Point mutations in a nanobody against a DUF1488 domain-containing protein

The target was a DUF1488 domain-containing protein, or possibly one domain of it, with the sequence: MEALDFEPRVLANRRGVAFALAHANSTVQCVITLTTLQTHFWLDPQASDTQVLKTFRDGYGRIRAIAERKMLAHPAAKLELTPDDFARP

Its binding site spanned helices and adjoining loops, with aromatic side chains close to charged ones. The starting binder was a 122-residue nanobody (VHH): EVQLVESGGGLVQPGGSLTLSCAASGFTISGYLMAWYRQAPGKKRELVAGINTDDFTKYMDSVKGRFTISRDNAKNSVYLQMNSLRAEDTAVYYCAAISLERYSPSSGADYWGQGTLVTVSS

Structure prediction before any mutation:
């Protein structure tokens, strides 16, 4: 298991995908909601956990960029990404 | 250089069919959300059909059952099969690509074609 980039996980309640973001010398625990993946990445509402994780991995560059920007603006130990975070202001 | 080039538009009678094609160059479509949009005179551009990287498809309500989006990653191309065409389907149709990796600056796409005109008329 890699120290900073561990495997993303679909949460047990399927609310979202848990992942970790390396920031400075620490790790931020992040979740992106399934609704966000459906709205902005066109995830199938009936997707399996495998398909959810594939969509997450395919979109990770965009997800990471937005998570890093949100963390810089509002530093926290935990971070949640929602559809509003991906919408243009 | 990135290009999306649409073809297959034209004049067709109501009830007729057309197949639109979109050939991509300068990037590989397999990593993109691909879509067809249309814009009729005096109307806003609207999403007609979309396809994600797992070939999950979505359609606007008025075209469900009549239109089919598909992609062929080997040919780097996207298609829109349009059946049972109606006068209200008259519009310029645009192919679009939406990056999963880059931050999209608007509700639009990262890449757009120049469009192909579809006219449904007696």

Residues were numbered sequentially along each chain, not by an antibody convention. All structures and binding effects were computed rather than measured.

In the starting model, binder Leu33, Ala35, Leu47, Asn52, Lys58 and Ile98 surrounded target Trp42. The binder's second complementarity-determining region (CDR2) also met target Leu43 to Pro45, Lys54 and Asp58, while CDR3 reached target Phe41, Asp58, Ile66 and Arg88. Each round compared one mutation with the baseline, the best design up to that point.

1. For P105L, in CDR3, the bottom line was essentially unaffected predicted binding. Binder Pro105 had only grazed target Arg88, and leucine merely brushed target Arg62 and Arg88. Nearby, binder Tyr103 gained packing against target Ala65 and a hydrogen bond to target Arg69, but these added contacts brought no net benefit. Proline was retained.

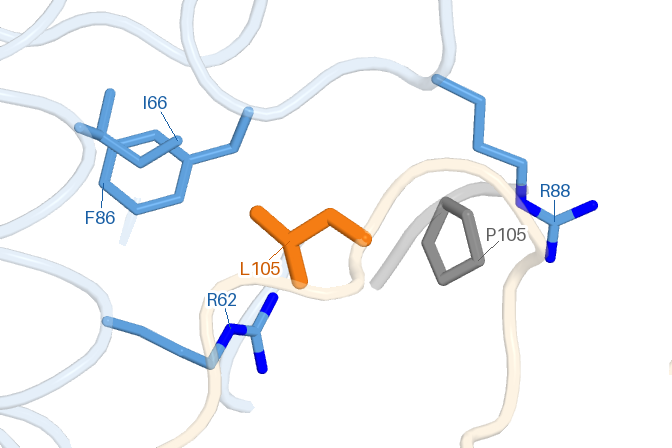
P105L with target Arg62, Ile66, Phe86 and Arg88; close-ups show the old side chain in gray, the new one in orange and target residues in blue. In every panel, a dashed line is a polar contact in that particular model; a bond that most other predictions lack is treated as absent in the text.

2. T53Y, in CDR2, amounted to a large downgrade in predicted binding. Binder Thr53 had formed a hydrogen bond with target Asp58, whereas the tyrosine variant could not be placed reliably on the target. Tyrosine also has a hydroxyl, but carries it much farther out on a bulky ring, which probably did not fit. Threonine was kept.

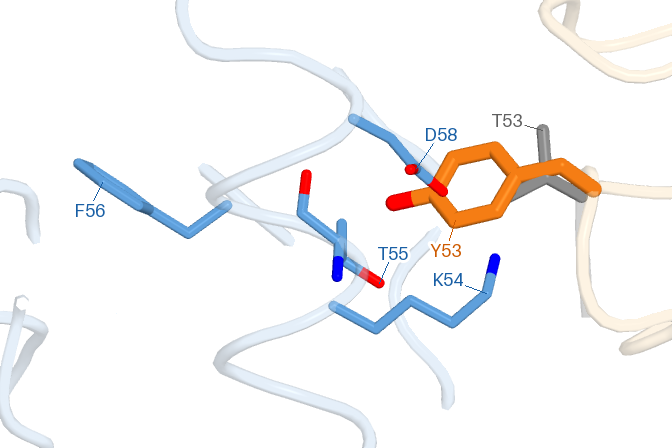
T53Y, overlaid on the baseline pose, with target Lys54, Thr55, Phe56 and Asp58.

3. The N52F variant, altered in CDR2, fell far short of the baseline in modelled binding. Binder Asn52 had packed against target Trp42 and hydrogen-bonded to its backbone; with phenylalanine, no dependable binding arrangement emerged. The larger side chain could not have supplied that hydrogen bond and may also have crowded the site. The mutation was dropped.

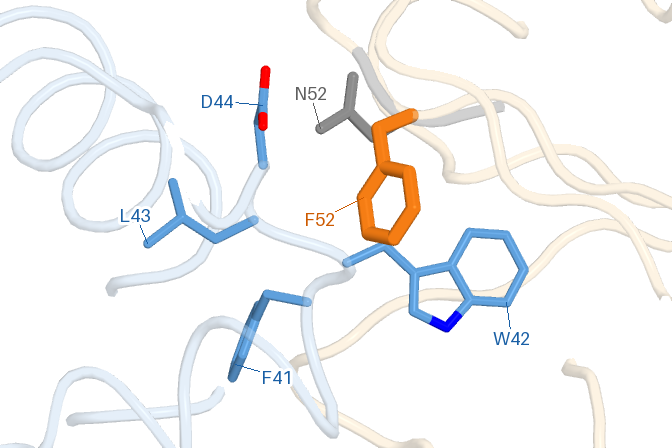
N52F, overlaid on the baseline pose, with target Phe41, Trp42, Leu43 and Asp44.

4. With F56K, in CDR2, the direction of predicted binding was sharply downward. Binder Phe56 had rested on the target loop at Leu43, Asp44 and Pro45, while the lysine variant's placement was uncertain. A long, positively charged side chain apparently suited this loop poorly, despite the acidic residue within it. The baseline stood.

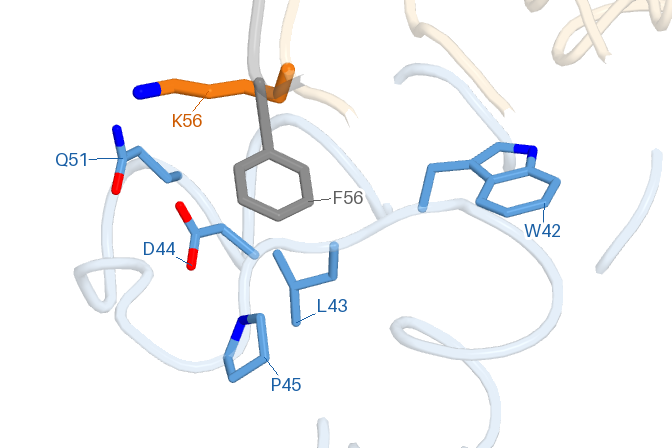
F56K with target Trp42, Leu43, Asp44, Pro45 and Gln51.

5. L100K, in CDR3, was expected to weaken binding greatly. Binder Leu100 had packed against target Phe41 and Asp58, and its replacement left no well-defined complex. Although lysine can pair with aspartate, the cost of stripping water from its charge beside a nonpolar ring plausibly outweighed any attraction. Leucine was retained.

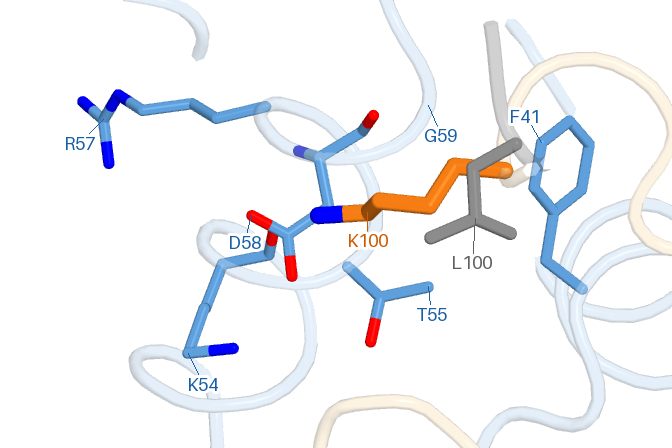
L100K, overlaid on the baseline pose, with target Phe41, Lys54, Thr55, Arg57, Asp58 and Gly59.

6. Relative to the baseline, F56R in CDR2 greatly weakened the modelled association. The packing of binder Phe56 against target Leu43, Asp44 and Pro45 gave way to an unreliable placement. Arginine thus behaved like lysine, suggesting that length, positive charge or both were unfavorable here. It was not carried forward.

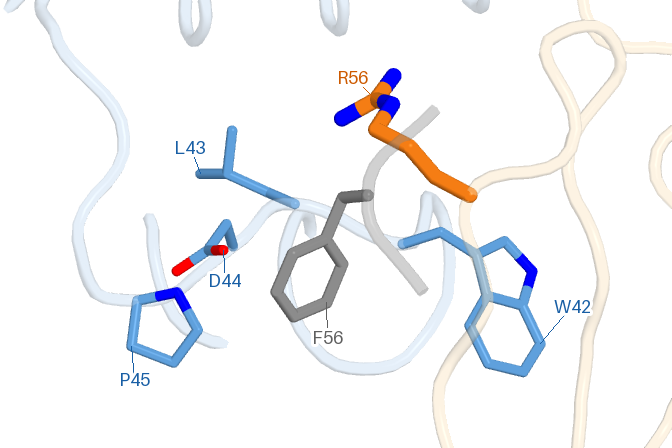
F56R with target Trp42, Leu43, Asp44 and Pro45.

7. For E101N, in CDR3, the net result was improved predicted binding. Binder Glu101 had made only glancing contact with target Asp58, Gly61 and Arg62. Asn101 hydrogen-bonded to the backbone of target Gly61, and its main chain bonded to that of target Arg62, although binder Thr53 lost its bond to target Asp58. The shorter side chain may have let CDR3 settle against the target helix. This variant became the baseline.

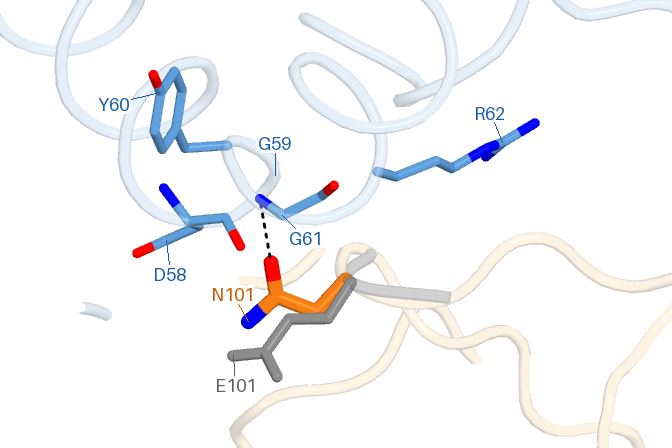
E101N with target Asp58, Gly59, Tyr60, Gly61 and Arg62.

8. R102Q, in CDR3, could be regarded as neutral for predicted binding. Arginine and glutamine each only skimmed target Arg62, so the charge at this position seemed to matter little. Binder Asn52 also lost its packing against target Trp42, without evident cost. Arginine stayed.

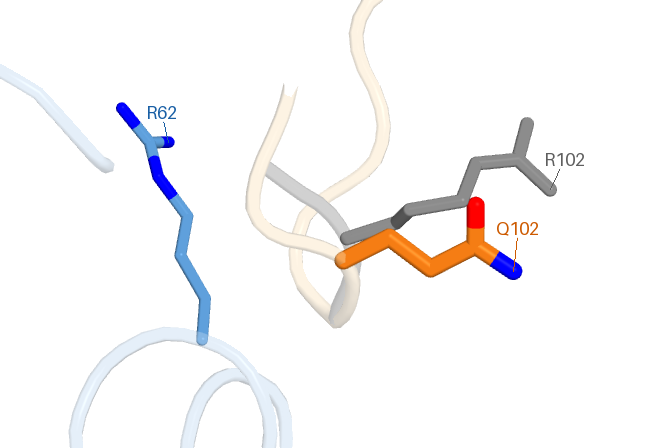
R102Q with target Arg62.

9. The S107D variant, altered in CDR3, roughly matched the baseline in computed binding. Both serine and aspartate lay at the edge of contact with target Arg88. The new carboxylate formed no salt bridge with it, a reminder that opposite charges in the same neighborhood need not pair. Serine was kept.

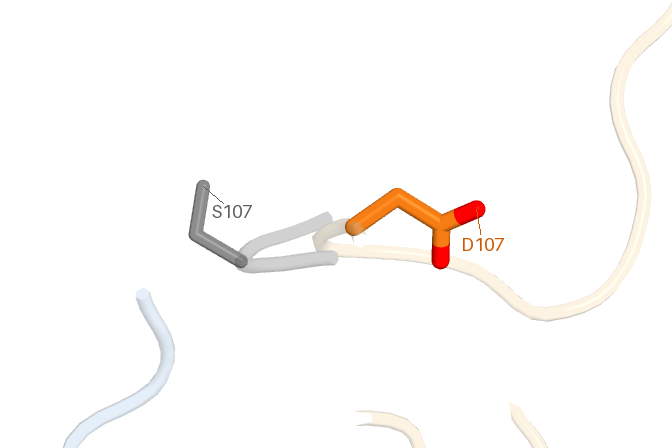
S107D, with the earlier binder overlaid on the new pose and no target residue near enough to draw.

10. With L100E, in CDR3, predicted binding moved steeply downward. Leucine had lain against target Phe41 and Asp58, whereas the glutamate variant had no trustworthy pose. Repulsion from target Asp58 may have contributed, but lysine had fared badly too, so the simpler inference was that this position needed a nonpolar side chain. The baseline was unchanged.

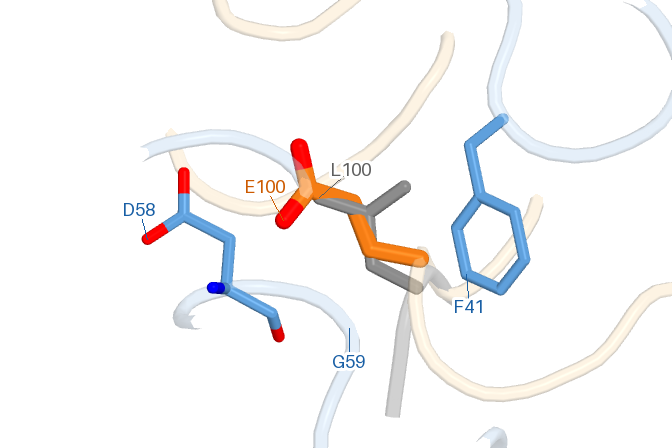
L100E, overlaid on the baseline pose, with target Phe41, Asp58 and Gly59.

11. I51M, in CDR2, was expected to leave binding much as it was. Binder Ile51 had made marginal contact with target Trp42, and methionine did no more. Exchanging hydrophobic side chains of similar size appeared to be tolerated at a position so little engaged with the target. Isoleucine was retained.

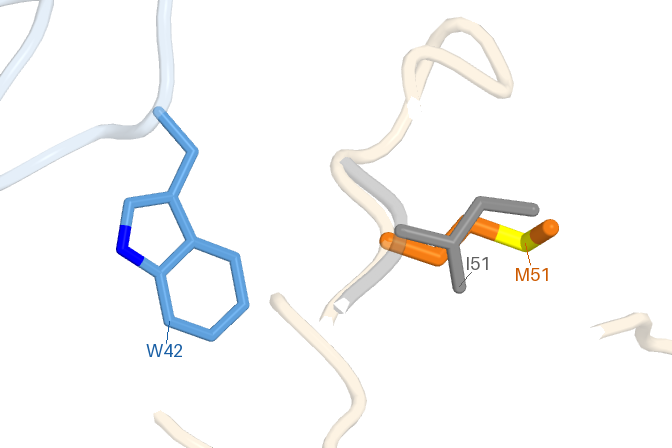
I51M with target Trp42.

12. Relative to the baseline, F56N in CDR2 strengthened the predicted association. Phenylalanine had packed against target Leu43, Asp44 and Pro45, while asparagine only brushed target Trp42 and Asp44. Binder Asn52 gained a hydrogen bond to the backbone of target Phe41, and binder Thr53 regained its bond to target Asp58. Against this, binder Asp54 came near the like charge of target Asp58, binder Leu33 and Ala35 lost their packing on target Phe41 and Trp42, respectively, and binder Asn101 lost its bond to target Gly61. The ring was evidently dispensable, and a small, neutral replacement may have let CDR2 seat better. The mutation joined E101N in the baseline.

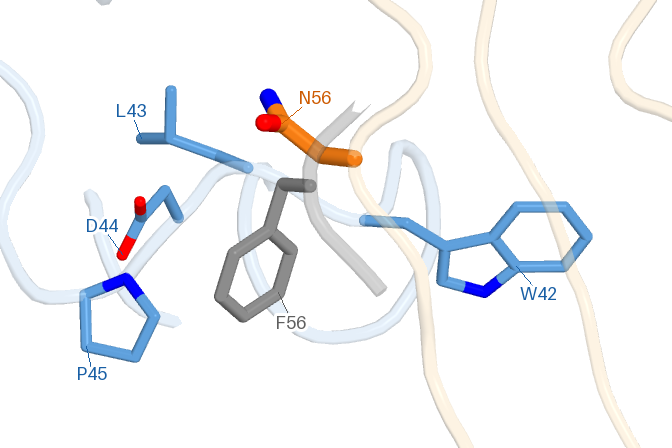
F56N with target Trp42, Leu43, Asp44 and Pro45.

13. For D54Y, in CDR2, the upshot was much poorer predicted binding. Binder Asp54 had packed against target Lys54 and formed a salt bridge with it, while lying near target Asp58. Tyrosine instead leaned on target Gln51, and binder Asn52 lost its bond to the target Phe41 backbone. New contacts from binder Asn56 to target Asp44 and from binder Tyr103 to target Arg69 did not compensate. The salt bridge was probably worth more than relief from the nearby like charge, and aspartate stayed.

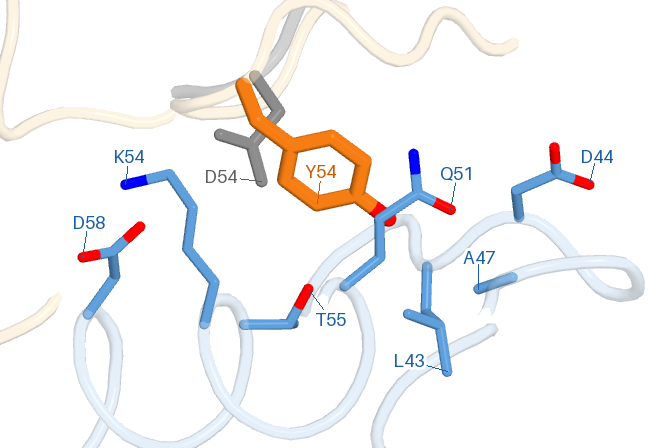
D54Y with target Leu43, Asp44, Ala47, Gln51, Lys54, Thr55 and Asp58.

14. K58M, in CDR2, represented an upgrade in predicted binding. Lysine and methionine both packed against target Trp42, so the contacts alone did not explain the gain. Methionine may have offered the indole ring a similarly flexible surface without the cost of partly burying a charge. The mutation was carried forward.

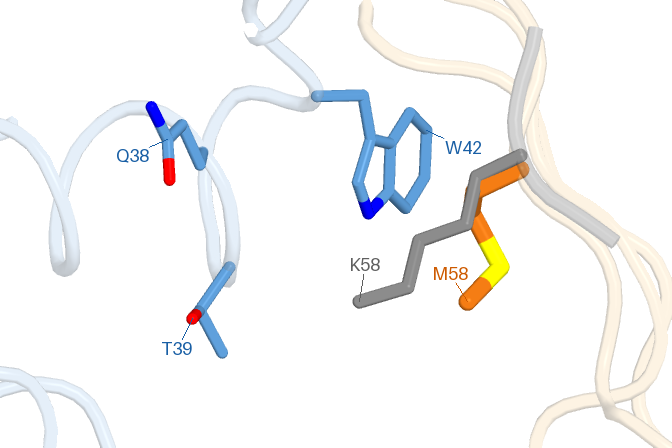
K58M with target Gln38, Thr39 and Trp42.

15. The L33V variant, altered in CDR1, greatly underperformed the baseline in modelled binding. Binder Leu33 had lain against target Trp42, and with valine the complex could not be modelled with confidence. Valine is also hydrophobic, but it is shorter and branches nearer the backbone, so it may have failed to reach the ring. Leucine was kept.

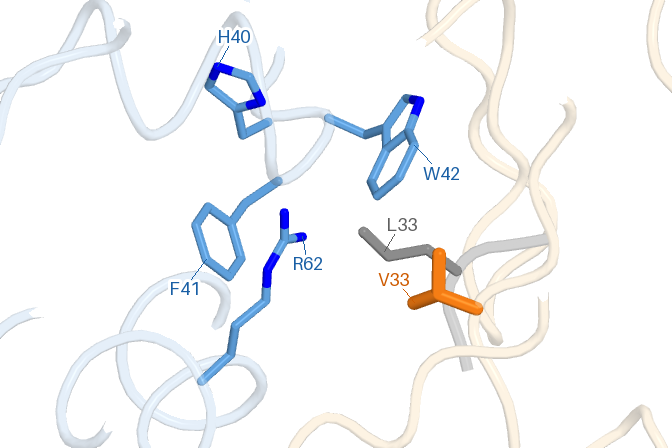
L33V with target His40, Phe41, Trp42 and Arg62.

16. With N101D, in CDR3, predicted binding showed no clear movement. Binder Asn101 by then touched target Gly61 and Arg62 only lightly, as did aspartate. Tolerance of this short acid suggested that the earlier gain over glutamate owed more to length than to charge, although the interface had shifted in between. Asparagine was retained.

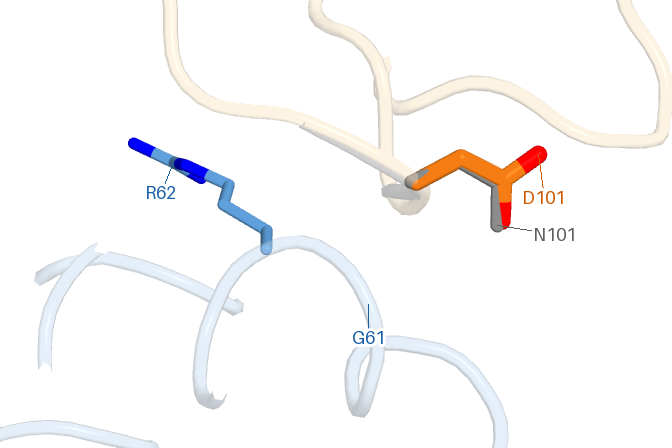
N101D with target Gly61 and Arg62.

17. N52R, in CDR2, was expected to weaken binding severely. Binder Asn52 had hydrogen-bonded to the backbones of target Phe41 and Trp42 while packing on the latter. Arginine kept the Phe41 bond and the packing, and both packed on and hydrogen-bonded to target Thr55, but gave up the Trp42 bond. Binder Thr53 also lost its bond to target Asp58, and binder Asp54 its packing and salt bridge with target Lys54. As with phenylalanine, bulk was a likely cause, here apparently displacing neighboring residues. The baseline stood.

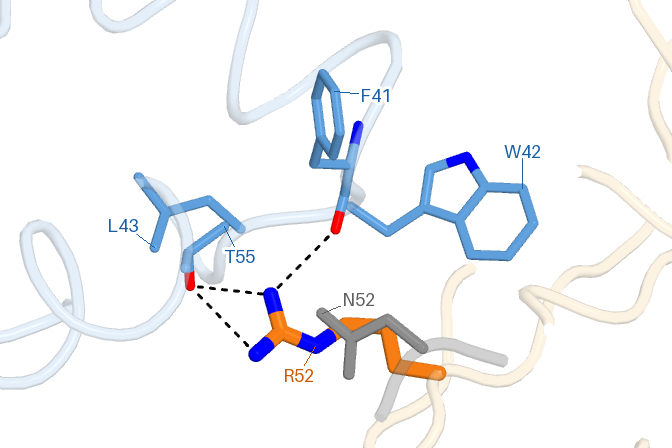
N52R with target Phe41, Trp42, Leu43 and Thr55.

The best design overall was F56N/K58M/E101N, which had a confidently modelled interface and was predicted to bind far better than the starting nanobody. Its sequence was: EVQLVESGGGLVQPGGSLTLSCAASGFTISGYLMAWYRQAPGKKRELVAGINTDDNTMYMDSVKGRFTISRDNAKNSVYLQMNSLRAEDTAVYYCAAISLNRYSPSSGADYWGQGTLVTVSS

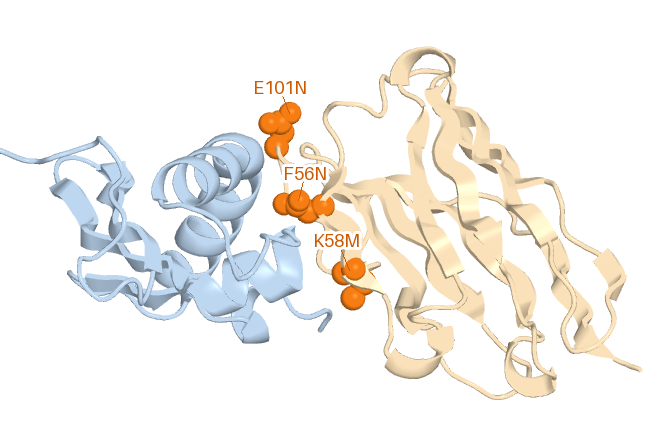
The final complex, with the target in pale blue, the binder in pale orange and the side chains that differ from the start as orange spheres.

Taken together, the predictions favored a nonpolar surround for target Trp42, supplied by binder Leu33, Leu47, Met58 and Ile98, with binder Leu100 against target Phe41, Asp58 and Gly59. Alongside it they favored compact polar residues in CDR2: Asn52 for the backbone of target Phe41 and Trp42, Thr53 for target Asp58, and Asp54 for target Lys54 and Gln51. Short side chains were preferred at binder positions 56 (asparagine) and 101 (asparagine or aspartate). Binder Tyr103, Pro105 and Ser107 extended the interface over target Ile66, Arg69 and Ala87 to Pro89, although the mutations tried at binder positions 105 and 107, like those at 51 and 102, made little difference. In the binder, the predictions disfavored bulky replacements at 52 to 54, lysine or arginine at 56, either charge at 100, and shortening Leu33 to valine.